The starting design is a 67-residue minibinder that lays two helices and their connecting loop against its target, the plasmid stabilization system protein ParE from Flavobacteriaceae.

Target sequence: MKYTVKFEEGTLDNFLDAIAYYEKISNNLSDRFKNEFWAKIDTIKERPLHYQIRYKGIRVPHTKIFPFGIHFIVDGTTIRVLKILHHKQYYK

Starting binder sequence: SKEEIIEKIEETIDKIEMTADTIELVLNADKDDYSEEERKRDLNALKEHMKFKIKELKKLLKELKEQ

Backbone model:
Amino acid sequence: MKYTVKFEEGTLDNFLDAIAYYEKISNNLSDRFKNEFWAKIDTIKERPLHYQIRYKGIRVPHTKIFPFGIHFIVDGTTIRVLKILHHKQYYK
Amino acid sequence: SKEEIIEKIEETIDKIEMTADTIELVLNADKDDYSEEERKRDLNALKEHMKFKIKELKKLLKELKEQ
Repeated sequence: MKYTVKFEEGTLDNFLDAIAYYEKISNNLSDRFKNEFWAKIDTIKERPLHYQIRYKGIRVPHTKIFPFGIHFIVDGTTIRVLKILHHKQYYK
Repeated sequence: SKEEIIEKIEETIDKIEMTADTIELVLNADKDDYSEEERKRDLNALKEHMKFKIKELKKLLKELKEQ
């Protein structure tokens, strides 16, 4: 089954905020974050149902080096990304 | 206002925590993911960023005292 990914309202702002944060420190960190994020999105697209539901139907895999949770649900063949949060922001 | 300064202080503390977490991750990153030259460069940038954020926090505390 082929899945498509949609970013819900505000989630791209989460991503852009993280990029801006790392970019202020170093372009290398920003580039590594971007690459790791999109690689994780590709992995999620391949097998979204392999991630356990954490709460309310939401699954939260993390990027490897950068501890960001990608909060998503599966809606038919659409993966809806709801939030992209650093683990310190998890409970906000 | 006082409330606005307090919010900025809280945001600055959050950024300090994120920077500290990032330092730990860069220190522990696998050699296959990070060359030693890249690791040293990014750790130095993170260290300088931390110093800058601490200086910013001190300024906010002075502003709060002046309210």

On the binder's first helix, M18 rests against target Y21 and H86, and L25 against target I65 and P67. Loop residues D33 and Y34 meet target R32. On the second helix, E38 forms a salt bridge with that arginine, D42 hydrogen-bonds to target S26 and N28, and L46 covers target I25 and L29. Every structure here, like every gain, loss or lack of change in binding, is a computational estimate rather than a measurement.

## Round 1: M18→H

What M18→H does, in essence, is leave predicted binding as it was. Histidine touches target Y21 and H86 just as methionine does, so the more polar ring seems to offer nothing extra. Methionine stays.

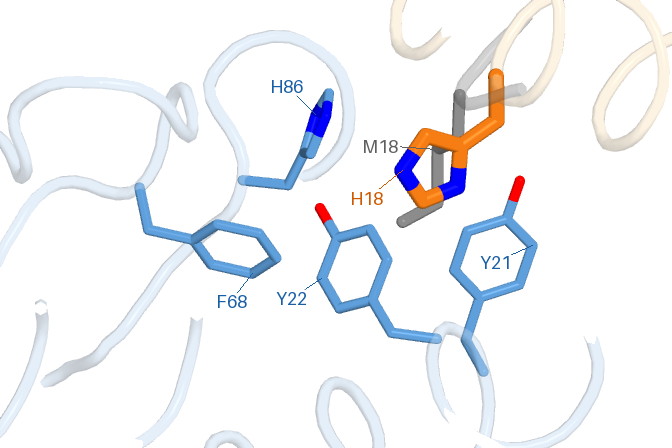
M18→H beside target Y21, Y22, F68 and H86, with the old side chain gray, the new one orange and target residues blue. Dashes in these pictures mark polar contacts in a single prediction; the discussion ignores those that don't recur across predictions.

## Round 2: E38→Q and D42→Y

With E38→Q and D42→Y on the second helix, predicted affinity falls below that of the starting design. The binder can no longer be placed reliably, so its new contacts are unknown. Glutamine lacks the charge that pairs with target R32, and tyrosine may be too bulky beside target S26 and N28. Either swap could be responsible, and both are dropped.

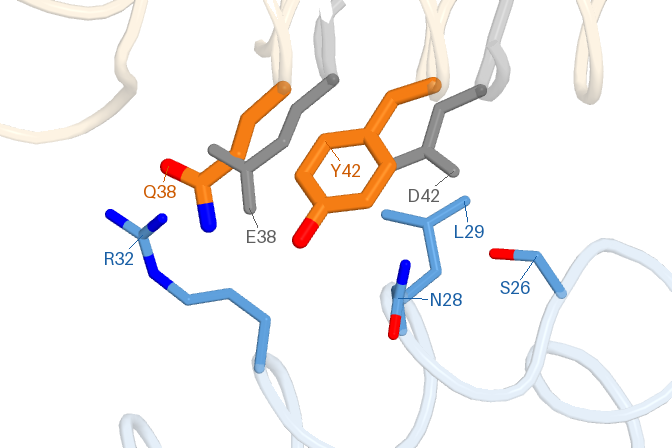
E38→Q and D42→Y near target S26, N28, L29 and R32.

## Round 3: D33→E and H49→F

The variant carrying D33→E and H49→F is predicted to bind about as well as the starting design. In the loop, glutamate preserves the backbone hydrogen bond to target R32 and the contact with target I65. On the second helix, phenylalanine still touches target I25 and also reaches Y21. The pair brings no net benefit and is set aside.

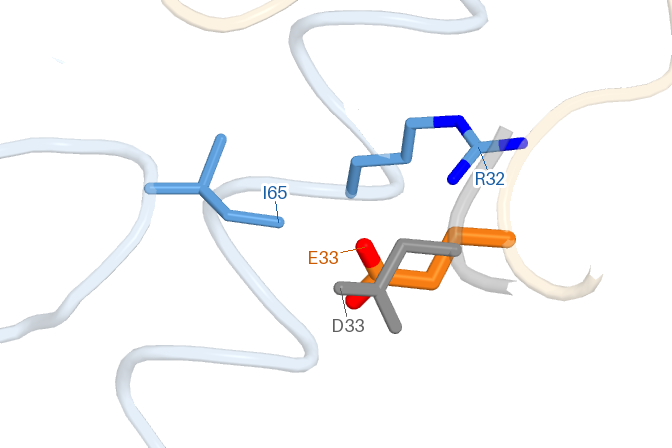
D33→E beside target R32 and I65.

## Round 4: V26→F

Once V26→F is introduced, the modelled interaction weakens. This first-helix valine only grazes target L29, and with phenylalanine the complex has no dependable arrangement. The space may be too small for an aromatic ring, and valine is retained.

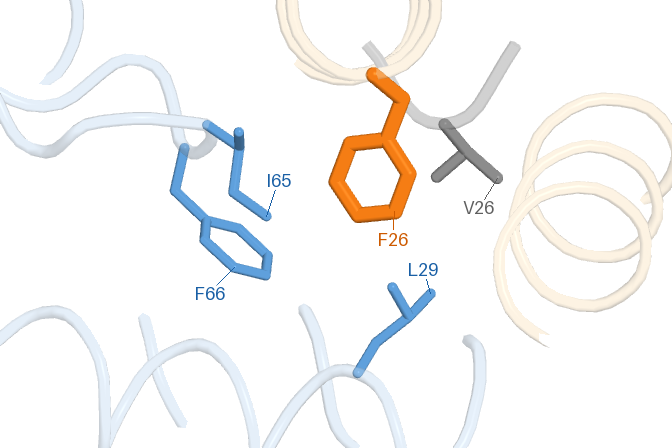
V26→F with target L29, I65 and F66.

## Round 5: L27→E and H49→F

Together, L27→E and H49→F boost predicted binding. Position 27, on the first helix, makes no lasting target contact as either leucine or glutamate. Binder F49 again adds target Y21 to the contact with I25, but neither swap can be credited alone. Both are carried forward in the best design so far.

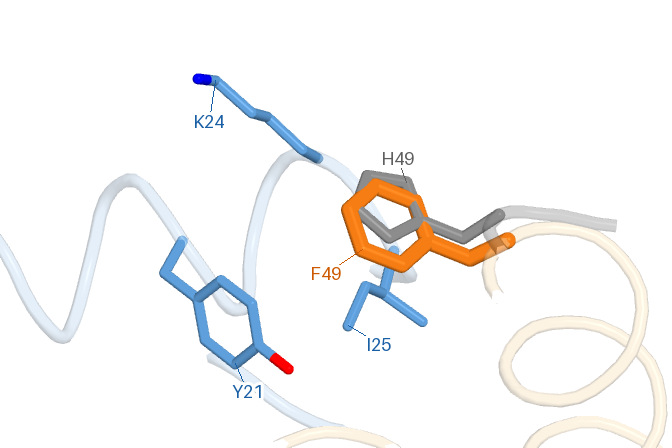
H49→F beside target Y21, K24 and I25.

## Round 6: E38→F

With E38→F on the binder, computed affinity decreases relative to the best design so far. The salt bridge to target R32 gives way to a contact with target N28. A nonpolar ring against a polar amide is probably a poor exchange for a charge pair. Glutamate remains.

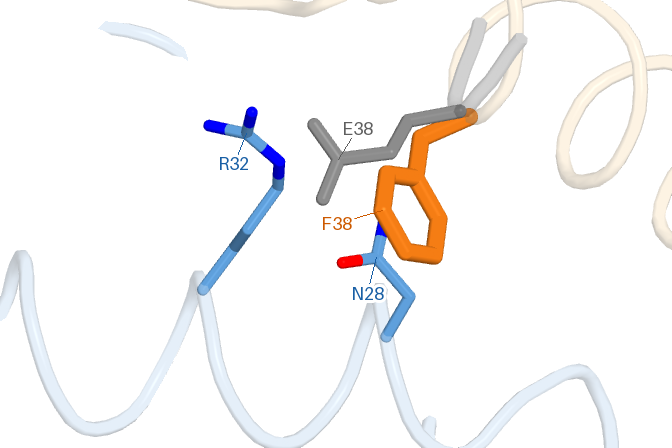
E38→F near target N28 and R32.

## Round 7: M18→L

The M18→L variant is predicted to be a stronger binder than the best design so far. Leucine keeps methionine's contacts with target Y21 and H86 and adds P67 and F68. Nearby, binder D21 gains a contact with target P67 and a hydrogen bond to H86, while binder T22 gains a hydrogen bond to target Y22.

A branched hydrophobic side chain appears to fit this ring-lined patch better than methionine or histidine, perhaps letting the first helix settle more closely. The swap is kept.

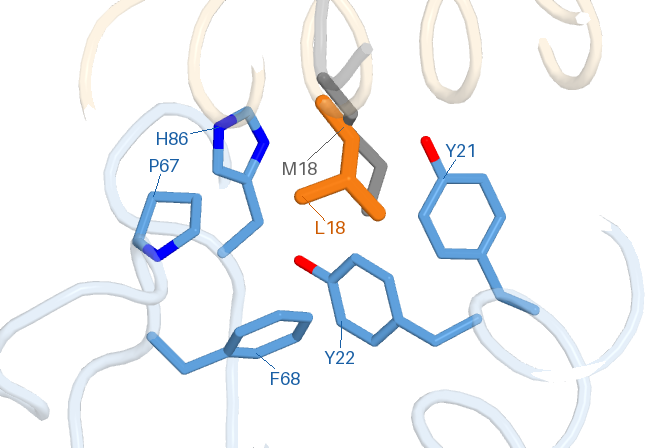
M18→L among target Y21, Y22, P67, F68 and H86.

## Round 8: L46→F

Once L46→F is made, the predicted interaction weakens sharply. Leucine lies against I25 and L29 on the target helix, whereas the phenylalanine variant finds no convincing placement. The larger, rigid ring probably disrupts a close fit between aliphatic side chains. Leucine stays.

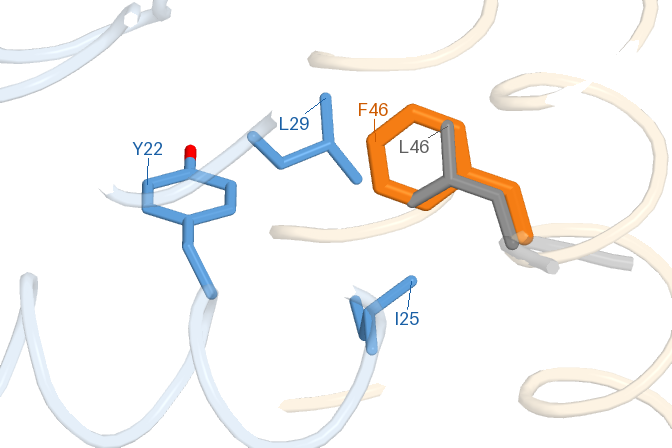
L46→F with target Y22, I25 and L29.

## Round 9: T22→L

What T22→L does is greatly reduce predicted binding. On the first helix, threonine both touches and hydrogen-bonds to target Y22. Leucine still touches that ring and reaches target F66, but cannot form the bond. Although binder D33 picks up target K64, binder L18 loses target Y21, P67 and F68. The extra bulk may lever its neighbor away from the surface, and the swap is discarded.

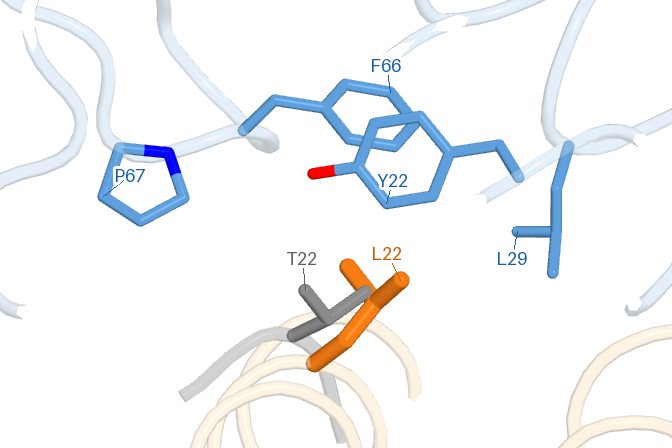
T22→L beside target Y22, L29, F66 and P67.

## Round 10: L46→W

With L46→W, computed affinity drops far below that of the best design so far. No trustworthy bound structure emerges to show what replaces leucine's contacts with target I25 and L29. Taken with the phenylalanine result, this suggests that the site has little room for aromatic bulk. Leucine is again retained.

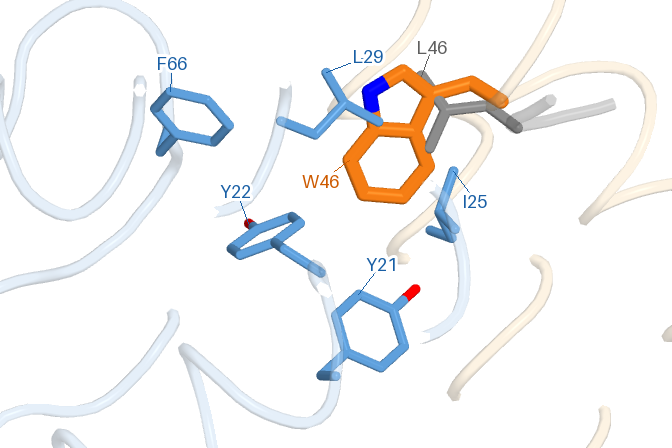
L46→W near target Y21, Y22, I25, L29 and F66.

## Round 11: L25→S

The L25→S variant is much the same as the best design so far in predicted binding. Leucine spans I65, F66 and P67 in a target loop. Serine touches only I65 of these but hydrogen-bonds to its backbone, and binder T22 gains a contact with target F66. The new interactions plausibly offset the lost hydrophobic surface. The swap is not adopted.

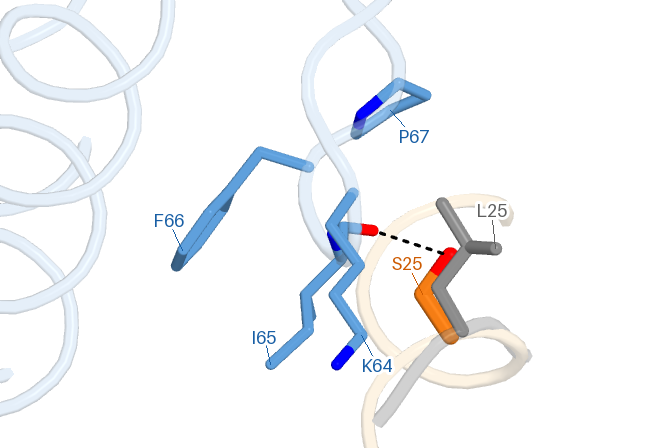
L25→S alongside target K64, I65, F66 and P67.

## Round 12: F49→H

Once F49→H restores the original residue, the modelled interaction persists at about the same strength. Histidine keeps the contacts with target Y21 and I25 and adds a hydrogen bond to Y21, while binder T19 loses its backbone bond to that tyrosine. Binder T22 and A29 gain contacts with target F66 and I65, respectively.

Phenylalanine stays, though either ring seems to serve. This hints that L27→E contributed in round 5, in a way the contacts do not explain.

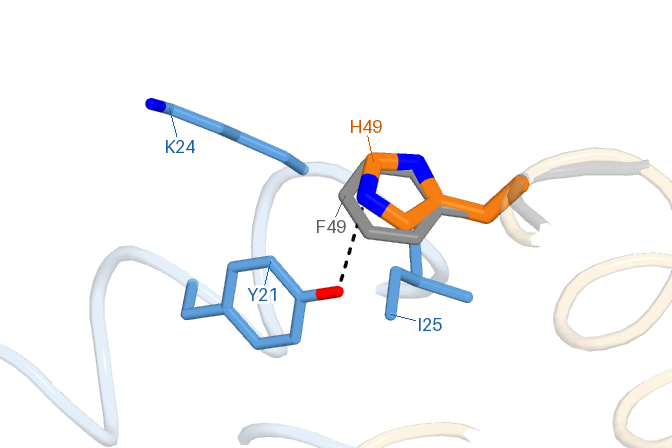
F49→H beside target Y21, K24 and I25.

## Round 13: Y34→Q

The effect of Y34→Q is a steep reduction in predicted binding. In the best design so far, this loop tyrosine lies against target R32 and I65; with glutamine, the binder's position becomes uncertain. A broad ring likely supports those side chains in a way a flexible amide cannot. Tyrosine is kept.

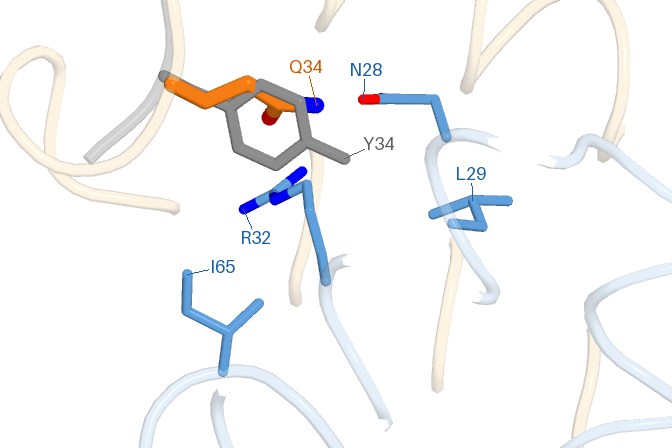
Y34→Q with target N28, L29, R32 and I65.

## Round 14: D42→L

With D42→L on the binder, expected affinity is far lower than for the best design so far. Aspartate hydrogen-bonds to target S26 and N28 and touches N28 and L29, while the leucine variant yields no reliable complex. Leucine is broadly similar in shape but cannot make those bonds, which suggests that polarity matters here. Aspartate remains.

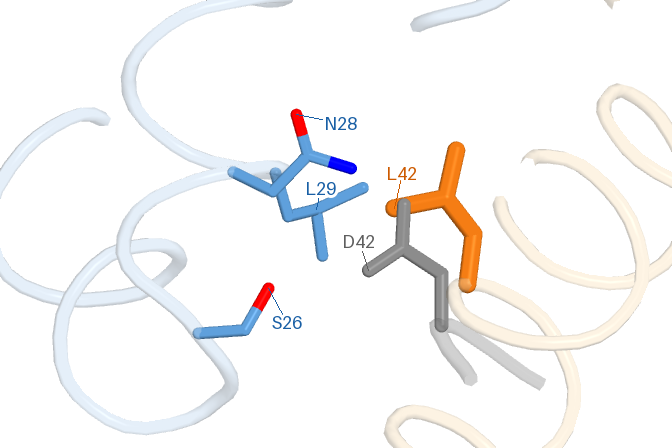
D42→L near target S26, N28 and L29.

## Round 15: L25→N

The L25→N variant is predicted to bind more strongly than the best design so far. Asparagine gives up leucine's contacts with target F66 and P67, still touches I65, and hydrogen-bonds to the backbone of both K64 and I65. Binder T22 also gains target F66.

Serine brought the same T22 contact but only bonded to I65, so the amide's reach to a second backbone site is the likely advantage. The swap is carried forward.

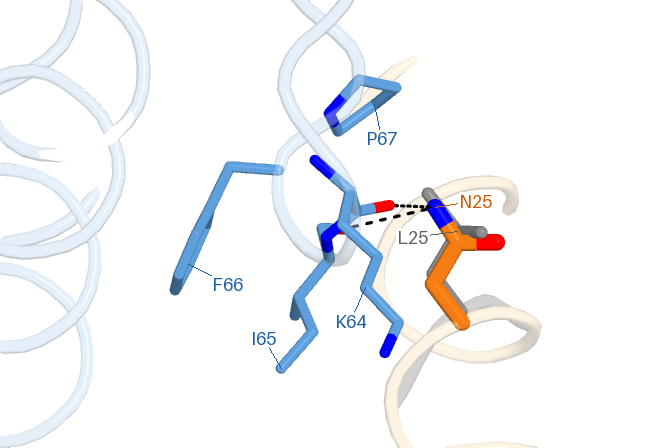
L25→N alongside target K64, I65, F66 and P67.

## Round 16: K47→R

Once K47→R is introduced, the predicted interaction is essentially unaltered. Neither side chain engages the target consistently from this second-helix position, and both carry a positive charge. Lysine stays.

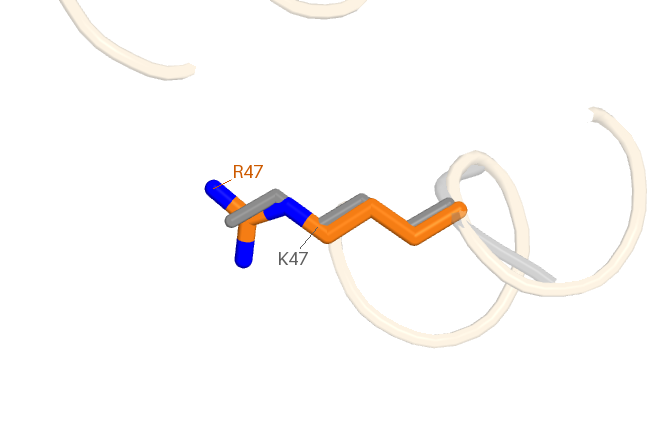
K47→R, with no target residue close enough to be drawn.

## The resulting design

The best design overall comes from round 15. It combines M18→L, L25→N, L27→E and H49→F, and is predicted to bind far better than the starting design, with a confidently modelled interface.

Final binder sequence: SKEEIIEKIEETIDKIELTADTIENVENADKDDYSEEERKRDLNALKEFMKFKIKELKKLLKELKEQ

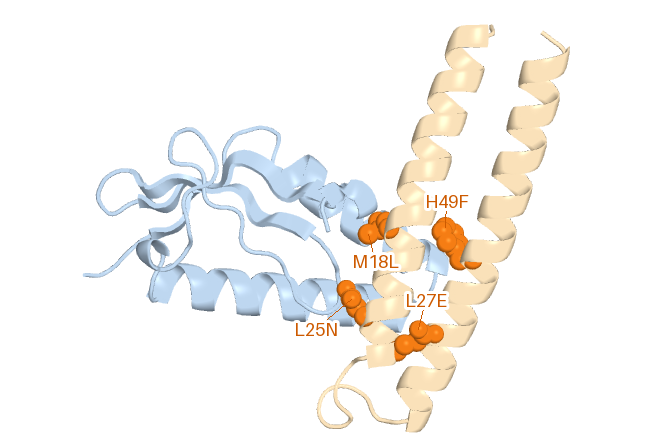
The whole final complex, with the target pale blue, the binder pale orange and the side chains that differ from the start as orange spheres.

On the binder's first helix, the predictions favor a mixture of hydrophobic fit and hydrogen bonding. Leucine suits position 18, against target Y21, P67, F68 and H86. Small, polar threonine suits position 22, beside target Y22, and asparagine at 25 reaches the backbone of target K64 and I65.

In the loop and second helix, they favor tyrosine at 34 and acidic residues at 38 and 42. All three meet target R32 in the final model, where binder D42 also hydrogen-bonds to target N28. Leucine at 46 covers target I25 and L29, while position 49 accepts phenylalanine or histidine. Glutamate at 27 is worth retaining, although its role is unexplained.

The predictions argue against aromatic bulk at binder positions 26 and 46, against giving up the ring at 34, and against replacing the polar side chains at 22, 38 and 42 with hydrophobic ones.